# A nanobody against YxiS, mutation by mutation

The nanobody covers a mostly helical surface near the C-terminus of YxiS, a protein from Bacillales. Acidic side chains dot this surface, with a glutamine and several hydrophobic residues between them. All structures and outcomes here are computed, so each statement about binding is a prediction from a modeled interface.

Target sequence: MEYESREDFIIKKYQQDEETMVRVFVQWCVNHKIDPLALYTAAYPSQAENQLLKTAMEETEAFEYDIGGDVLLEVLQSFGNDDLAFEVANAMEKLPREE

Starting nanobody: QVQLVESGGGLVQAGGSLRLSCAASGFTSDITLTAWYRQAPGKEREWVAAILVLTGSTKYADSVKGRFTISRDNAKNTVYLQMNSLKPEDTAVYYCYVQRYRQYWGQGTQVTVSA

Predicted starting complex, target first:
């Protein structure tokens, strides 16, 4: 990955991190048999469909690796997706206790 | 060992106030969300309020909006629930909740609001 300035690095990283954020969110949902669109729509009922979300949902299969809820919540907060973070947290409360 | 300890519950008359505290200890990584849930006799446990630690954003159940305030003291790793204008319907055991890798619960503190 190549960056020309610090500002360019931050902009390019943020753009790449948005796709990564959506894919982490979708992966977590699929792993727990939760519909990502249901949570997204609950958080953002007035927004148009998100193409990154659609693409991630089409490409994502369940994975044995457990994505940590704390990692997902931290990523969502870093992108200012607090409403989605609250929906994810609500869904996490209903999951089986680990250990 | 992860431990959540609630305090501040008790008996109060309708219209009164209580402040609940939850001290968190034993976590090996930063906490990202804390919340309060409650369970009245014969009912399912329900969410009351939550705070996102990184952004500070809060969210409340409709039944408590405007009456309850969740807050956090990061230095003490303690979350609070200020409960004002209490109603008999608020009578429940209140549980501290922390989301990290998995869910963590406190032991609960009883809040009883008499008419």
């Amino acid at each position: 990955m190549e960056y020309e300035s610090r500002e360019d690095f931050i902009i390019k990283k943020y753009q790449q991190d948005e796709e990564t954020m959506v894919r982490v969110f979708v992966q977590w949902c699929v792993n727990h048999k939760i519909d990502p669109l249901a949570l997204y729509t609950a958080a953002y009922p007035s927004q148009a469909e998100n193409q990154l979300l659609k693409t991630a949902m089409e490409e994502t299969e369940a994975f044995e690796y457990d994505i940590g809820g704390d990692v997902l919540l931290e990523v969502l907060q870093s992108f200012g997706n607090d409403d989605l973070a609250f929906e994810v947290a609500n869904a996490m409360e209903k999951l089986p206790r680990e250990e | 060992q992860v431990q959540l300890v609630e305090s501040g519950g008790g008996l109060v008359q309708a219209g009164g106030s209580l402040r609940l505290s939850c001290a968190a200890s034993g976590f090996t990584s930063d906490i990202t969300l804390t919340a309060w849930y409650r369970q009245a006799p014969g009912k399912e446990r329900e969410w009351v309020a939550a705070i996102l630690v990184l952004t500070g954003s809060t969210k409340y159940a409709d039944s408590v909006k405007g009456r309850f305030t969740i807050s956090r003291d990061n230095a003490k790793n303690t979350v609070y629930l200020q409960m004002n204008s209490l109603k008999p319907e608020d009578t429940a055991v209140y549980y501290c909740y922390v989301q990290r890798y998995r869910q963590y619960w406190g032991q609960g503190t009883q809040v009883t609001v008499s008419a």

Residues are numbered sequentially along each chain, without an antibody numbering scheme. Each trial mutates the incumbent, the best design so far, and is compared with it.

## Trial 1: Y97F

What happens when binder Y97, in CDR3, loses its hydroxyl?

Prediction: The variant is far less likely to bind, by the model. Y97 rests against target E93, whereas the phenylalanine variant has no reliable placement. The hydroxyl may suit this charged neighbor, although no hydrogen bond is modeled.

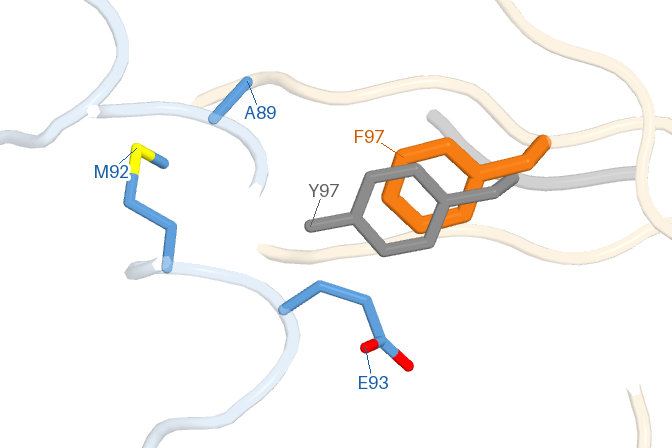
Y97F near target A89, M92 and E93, with the old side chain gray, the new one orange and target residues blue. Throughout, dashed lines are the polar contacts of just the one model drawn; the discussion ignores those that don't recur across predictions.

## Trial 2: R100I

How does isoleucine fare in place of this CDR3 arginine?

Prediction: Predicted affinity is much lower. Binder R100 only grazes target G69 and D70, so its contacts do not explain why the variant cannot be placed confidently. A branched hydrophobic residue might disturb the loop.

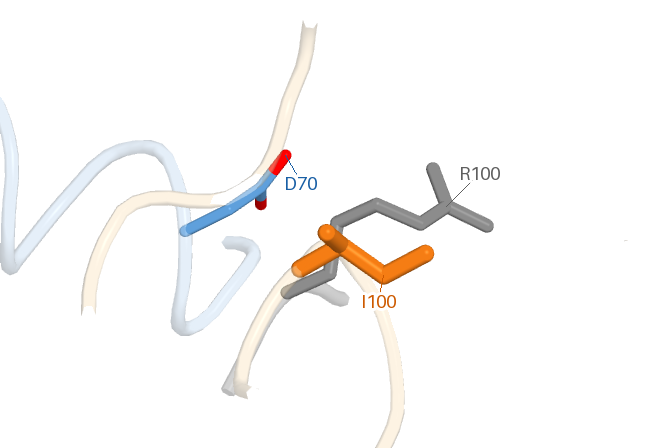
R100I beside target D70.

## Trial 3: T32N + L33A + Y101S + Q103D

What follows from changing CDR1 and CDR3 together?

Prediction: The variant underperforms badly in silico. In the incumbent, binder T32 has a backbone hydrogen bond with target Q77, L33 touches A89, Y101 meets D66 and G68, and Q103 lies loosely near E93. No convincing complex emerges afterward. Smaller side chains and added negative charge could both contribute.

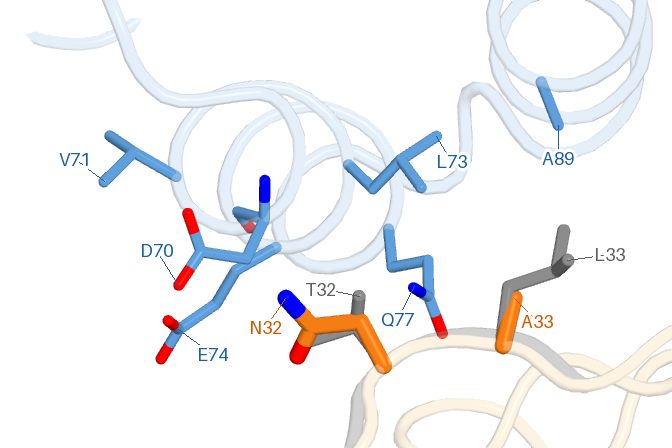
T32N and L33A, laid onto the earlier pose, near target L73, E74, Q77 and A89.

## Trial 4: L54H + R100S

What do histidine in CDR2 and serine in CDR3 bring?

Prediction: The pair is favored by the calculation and becomes the incumbent. Binder H54 keeps leucine's packing and backbone hydrogen bond with target Q77 but leaves E74, while S100 just brushes D70. Binder D30 also comes near the like-charged E74. These contacts offer no clear explanation, and neither mutation is tested alone.

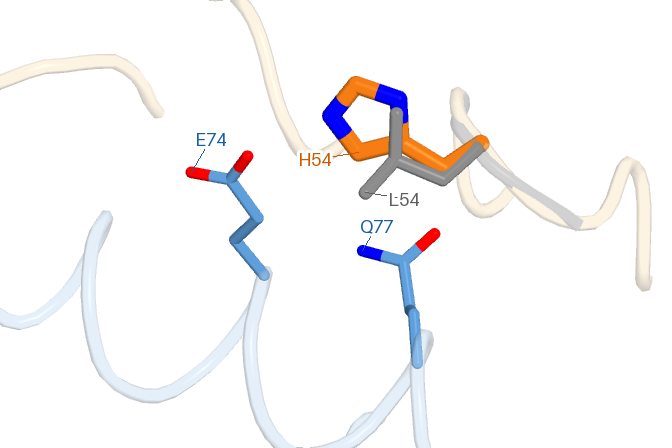
L54H beside target E74 and Q77.

## Trial 5: T55A + S57N + T58M + Y101K

How does the interface respond to three CDR2 mutations and a CDR3 lysine?

Prediction: The variant is predicted to bind worse. Binder A55 loses threonine's hydrogen bond and packing with target D82. N57 still bonds to D82 but leaves F86, M58 remains peripheral, and K101 has less contact with D70 than tyrosine does. The thinner coverage of D82 and F86 is a plausible cause.

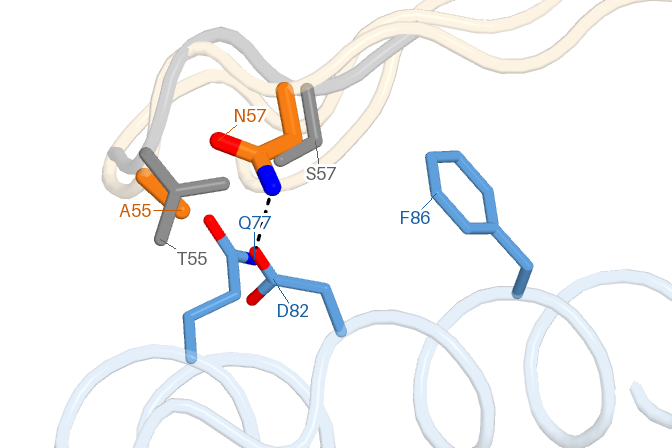
T55A and S57N near target Q77, D82 and F86.

## Trial 6: T55Q

What does a longer polar side chain do at this CDR2 position?

Prediction: It underperforms in silico. Like threonine, binder Q55 packs and hydrogen-bonds with target Q77 and D82, so the contacts leave the result unexplained. Compact threonine may make those bonds with less loss of flexibility.

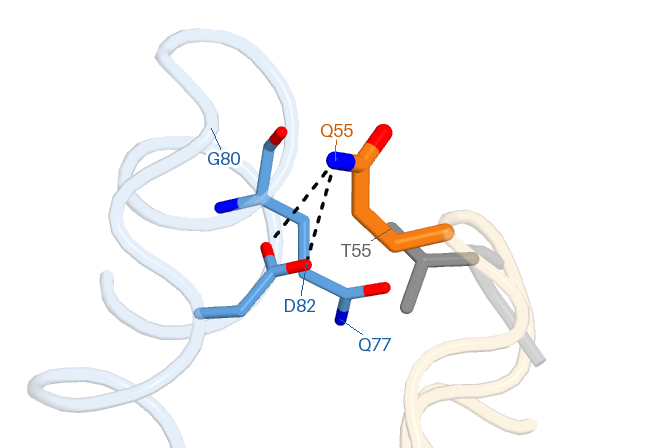
T55Q near target Q77, G80 and D82.

## Trial 7: Y101N

What happens when asparagine replaces this CDR3 ring?

Prediction: Predicted affinity is about the same, and the incumbent stays. Binder Y101 lies against target D70, which asparagine scarcely reaches. That packing appears to contribute little.

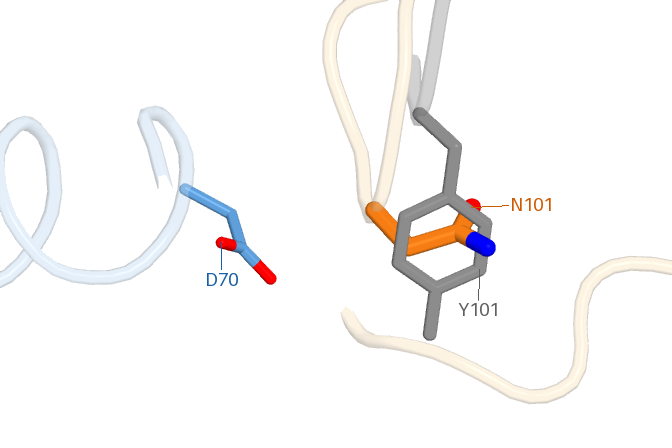
Y101N beside target D70.

## Trial 8: L33F + K59F

How do phenylalanines in CDR1 and CDR2 fare?

Prediction: The pair is disfavored by the calculation. In the incumbent, binder L33 covers target F86 and A89, while K59 lies on F86 and forms a salt bridge with E87. The variant docks differently, with F33 on target V71 and V75 and F59 on D70, V71 and E74. Losing the salt bridge may help unseat the original pose.

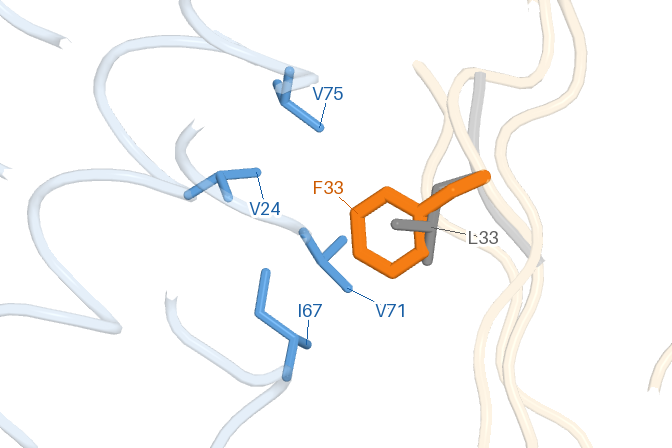
L33F, with the old binder laid onto the new pose, near target V24, I67, V71 and V75.

## Trial 9: T32R

What does arginine do at this CDR1 position?

Prediction: Predicted affinity is higher, making this the incumbent. Binder R32 keeps threonine's packing on target D70 and L73 and gives up the backbone bond with Q77, but forms a salt bridge with E74. Binder H54 now hydrogen-bonds to E74 too, and the close approach of binder D30 to E74 disappears. Better charge matching is the likely reason.

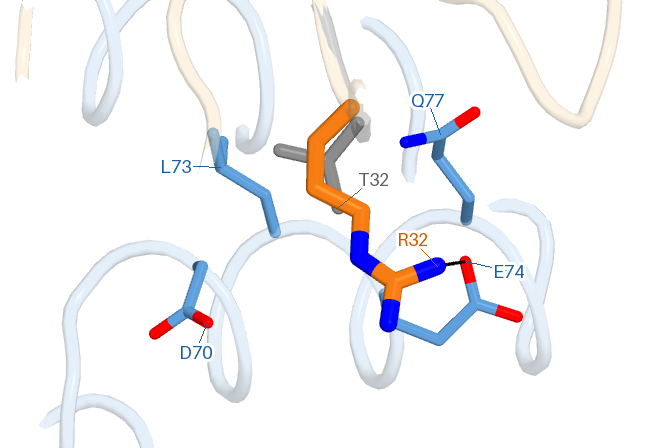
T32R among target D70, L73, E74 and Q77.

## Trial 10: L33F + L52I + T55Y + Q99L

What comes of hydrophobic and aromatic replacements across all three CDRs?

Prediction: The variant is predicted to bind far worse. In the incumbent, binder L33 touches target A89, L52 nestles among Q77, D82, A85 and F86, T55 bonds to Q77 and D82, and Q99 meets L73 and M92. The model finds no dependable arrangement afterward. Altered shapes may disrupt this fit, but no single mutation can be blamed.

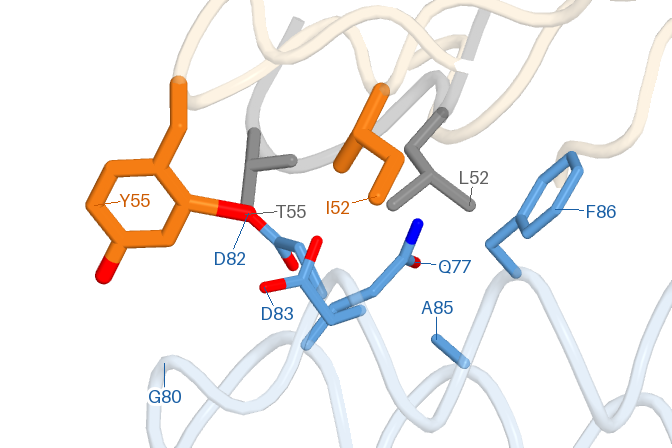
L52I and T55Y near target Q77, D82, A85 and F86.

## Trial 11: S57H

How does histidine compare with serine at this CDR2 position?

Prediction: It is less likely to bind, by the model. Both binder residues hydrogen-bond to target D82 and touch D82 and F86, and binder R32 even gains a backbone bond with Q77. The contacts do not account for the decline.

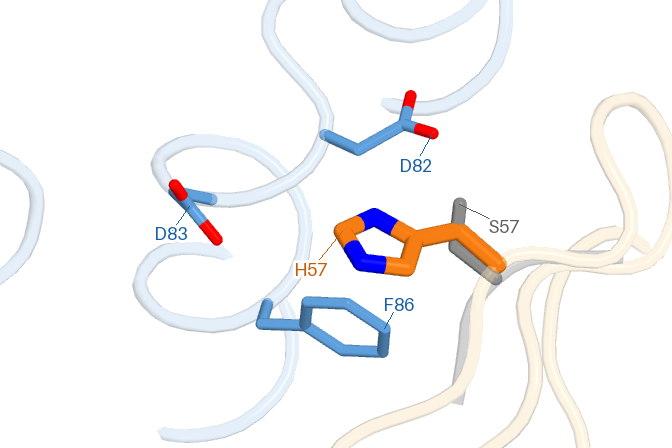
S57H near target D82, D83 and F86.

## Trial 12: R32A

What happens when this CDR1 side chain shrinks to a methyl group?

Prediction: Predicted affinity falls sharply. Binder A32 still touches target D70 and L73 and gains a backbone bond with Q77, but the salt bridge to E74 vanishes. So does binder H54's bond to E74, and binder D30 again approaches that carboxylate. This reversal supports the charge-matching explanation.

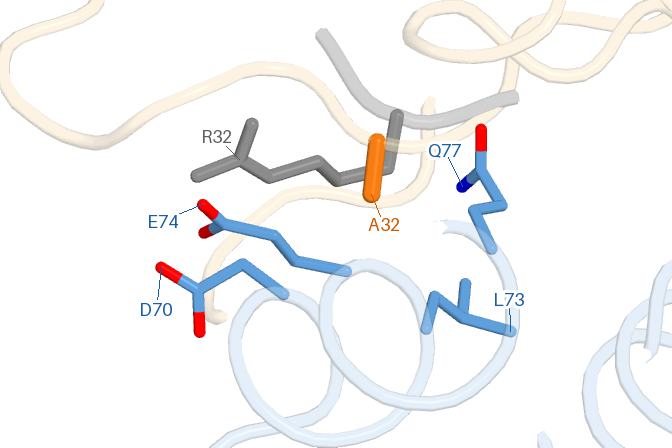
R32A among target D70, L73, E74 and Q77.

## Trial 13: Y97T + R102L

How do threonine and leucine fare at these CDR3 positions?

Prediction: The calculation strongly disfavors them. Binder Y97 packs against target E93 and R102 pairs with E98 in the incumbent, while the variant has no trustworthy pose. Either loss could matter, though trial 1 already points to tyrosine's importance.

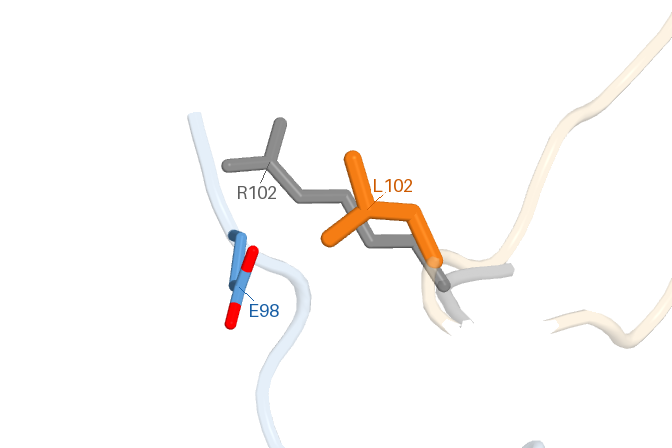
R102L, laid onto the earlier pose, near target E98.

## Trial 14: L33F + K59F

What does this pair do with binder R32 present?

Prediction: It underperforms by a wide margin in silico. The incumbent's L33 touches target A89 and its K59 engages F86 and E87, but the variant yields no credible complex. Removing a positive charge from beside E87 is again a possible cause, inseparable from the effect of F33.

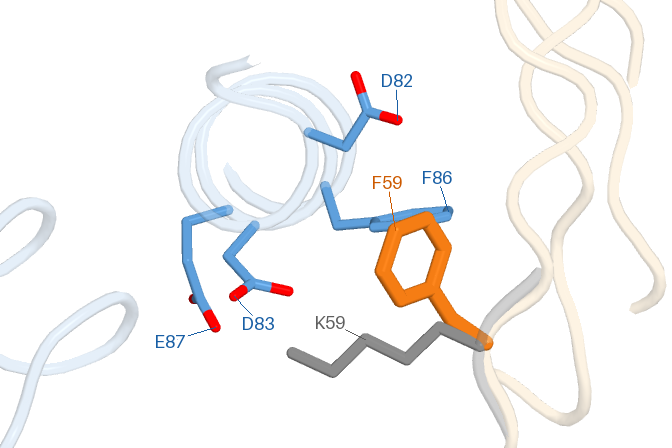
K59F, laid onto the earlier pose, near target D82, F86 and E87.

## Trial 15: H54M + T58S

What follows from methionine and serine in CDR2?

Prediction: The calculation finds little difference, so the incumbent remains. Binder M54 loses histidine's hydrogen bond to target E74 but keeps the packing on E74 and Q77 and the backbone bond with Q77. S58, like threonine, only skims F86. The lost bond seems dispensable, or is offset by binder R32's new backbone bond with Q77.

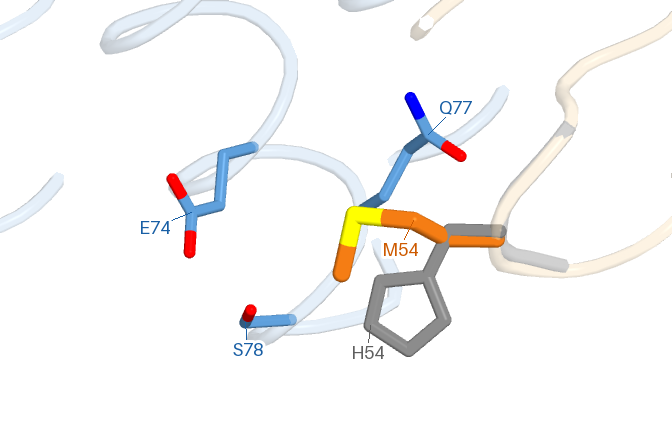
H54M near target E74, Q77 and S78.

## Trial 16: L33Y + V53T + S57H + Y101R

How does this combination across the three CDRs fare?

Prediction: It outperforms the incumbent in silico and replaces it. Binder Y33 covers target F86 as well as A89, where leucine here reaches only A89. H57 keeps serine's contacts with D82 and F86, T53 and R101 remain marginal at Q77 and D70, and R32 gains a backbone bond with Q77. Since S57H alone is disfavored, the benefit probably comes from the other mutations or from the combination.

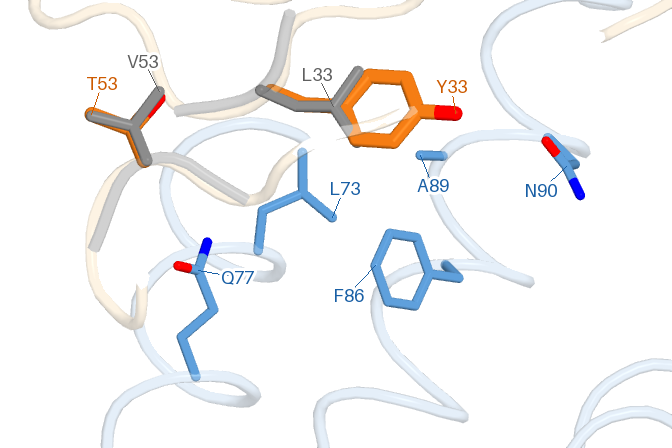
L33Y and V53T near target Q77, F86 and A89.

## Trial 17: R32Y + L52V

What do tyrosine in CDR1 and valine in CDR2 bring?

Prediction: Binding is far less likely, by the model, and no pose is convincing. Tyrosine cannot reproduce binder R32's salt bridge to target E74, and valine is shorter than L52, which spans Q77, D82, A85 and F86. Either change could be responsible.

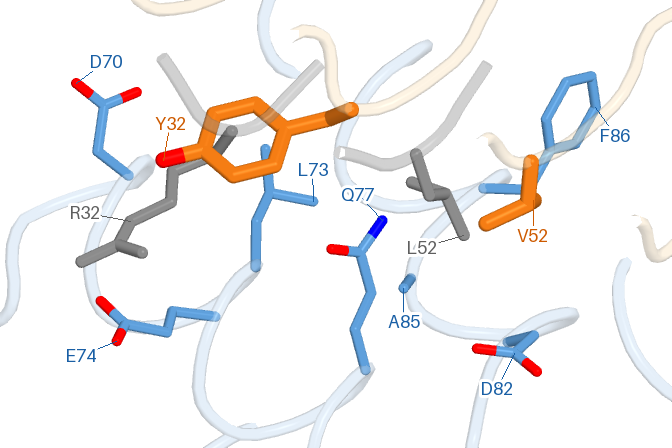
R32Y and L52V near target E74, Q77, D82 and F86.

## Trial 18: Y33L

What happens when this CDR1 position returns to leucine?

Prediction: Predicted affinity is lower. Both binder residues touch target F86 and A89, so contact partners alone do not explain the difference. The isolated reversal credits tyrosine in this design, perhaps because its broad ring covers the patch more fully.

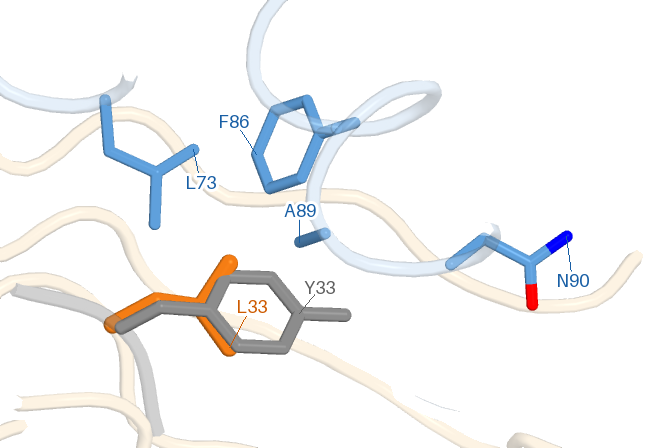
Y33L near target L73, F86, A89 and N90.

## What YxiS wants from a binder

The best design comes from trial 16 and carries T32R + L33Y + V53T + L54H + S57H + R100S + Y101R. It is predicted to bind far better than the starting nanobody, with moderate confidence in the modeled interface.

Final nanobody: QVQLVESGGGLVQAGGSLRLSCAASGFTSDIRYTAWYRQAPGKEREWVAAILTHTGHTKYADSVKGRFTISRDNAKNTVYLQMNSLKPEDTAVYYCYVQSRRQYWGQGTQVTVSA

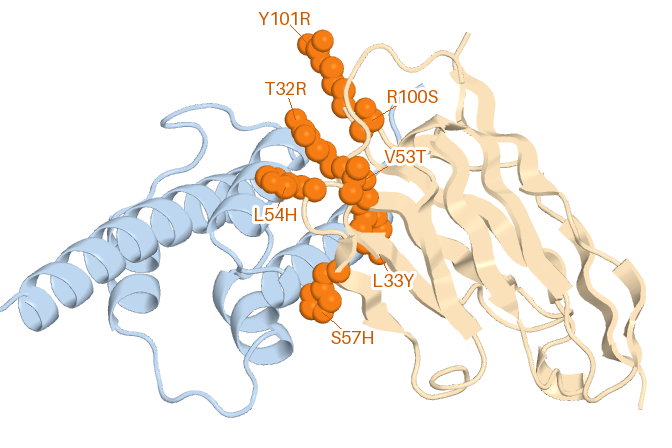
The final complex, with the target pale blue, the binder pale orange and side chains that differ from the start as orange spheres.

The predictions favor positive charge facing the target's acids, most clearly binder R32 at target E74. Binder K59 and R45 also form salt bridges, with E87 and E93, although neither is tested alone.

On the hydrophobic patch, the predictions favor binder Y33 over target F86 and A89. Binder L52 sits alongside in every incumbent. Single mutations support a compact hydrogen-bonding threonine at binder position 55, facing target Q77 and D82, and tyrosine at 97, against E93. Binder positions 54 and 101 appear more tolerant.

The calculations argue against removing the charge at binder position 32, lengthening 55, stripping the hydroxyl from 97, placing isoleucine at 100, or pairing phenylalanines at 33 and 59. Histidine at 57 is disfavored alone, so its presence in the final design is no evidence that it helps.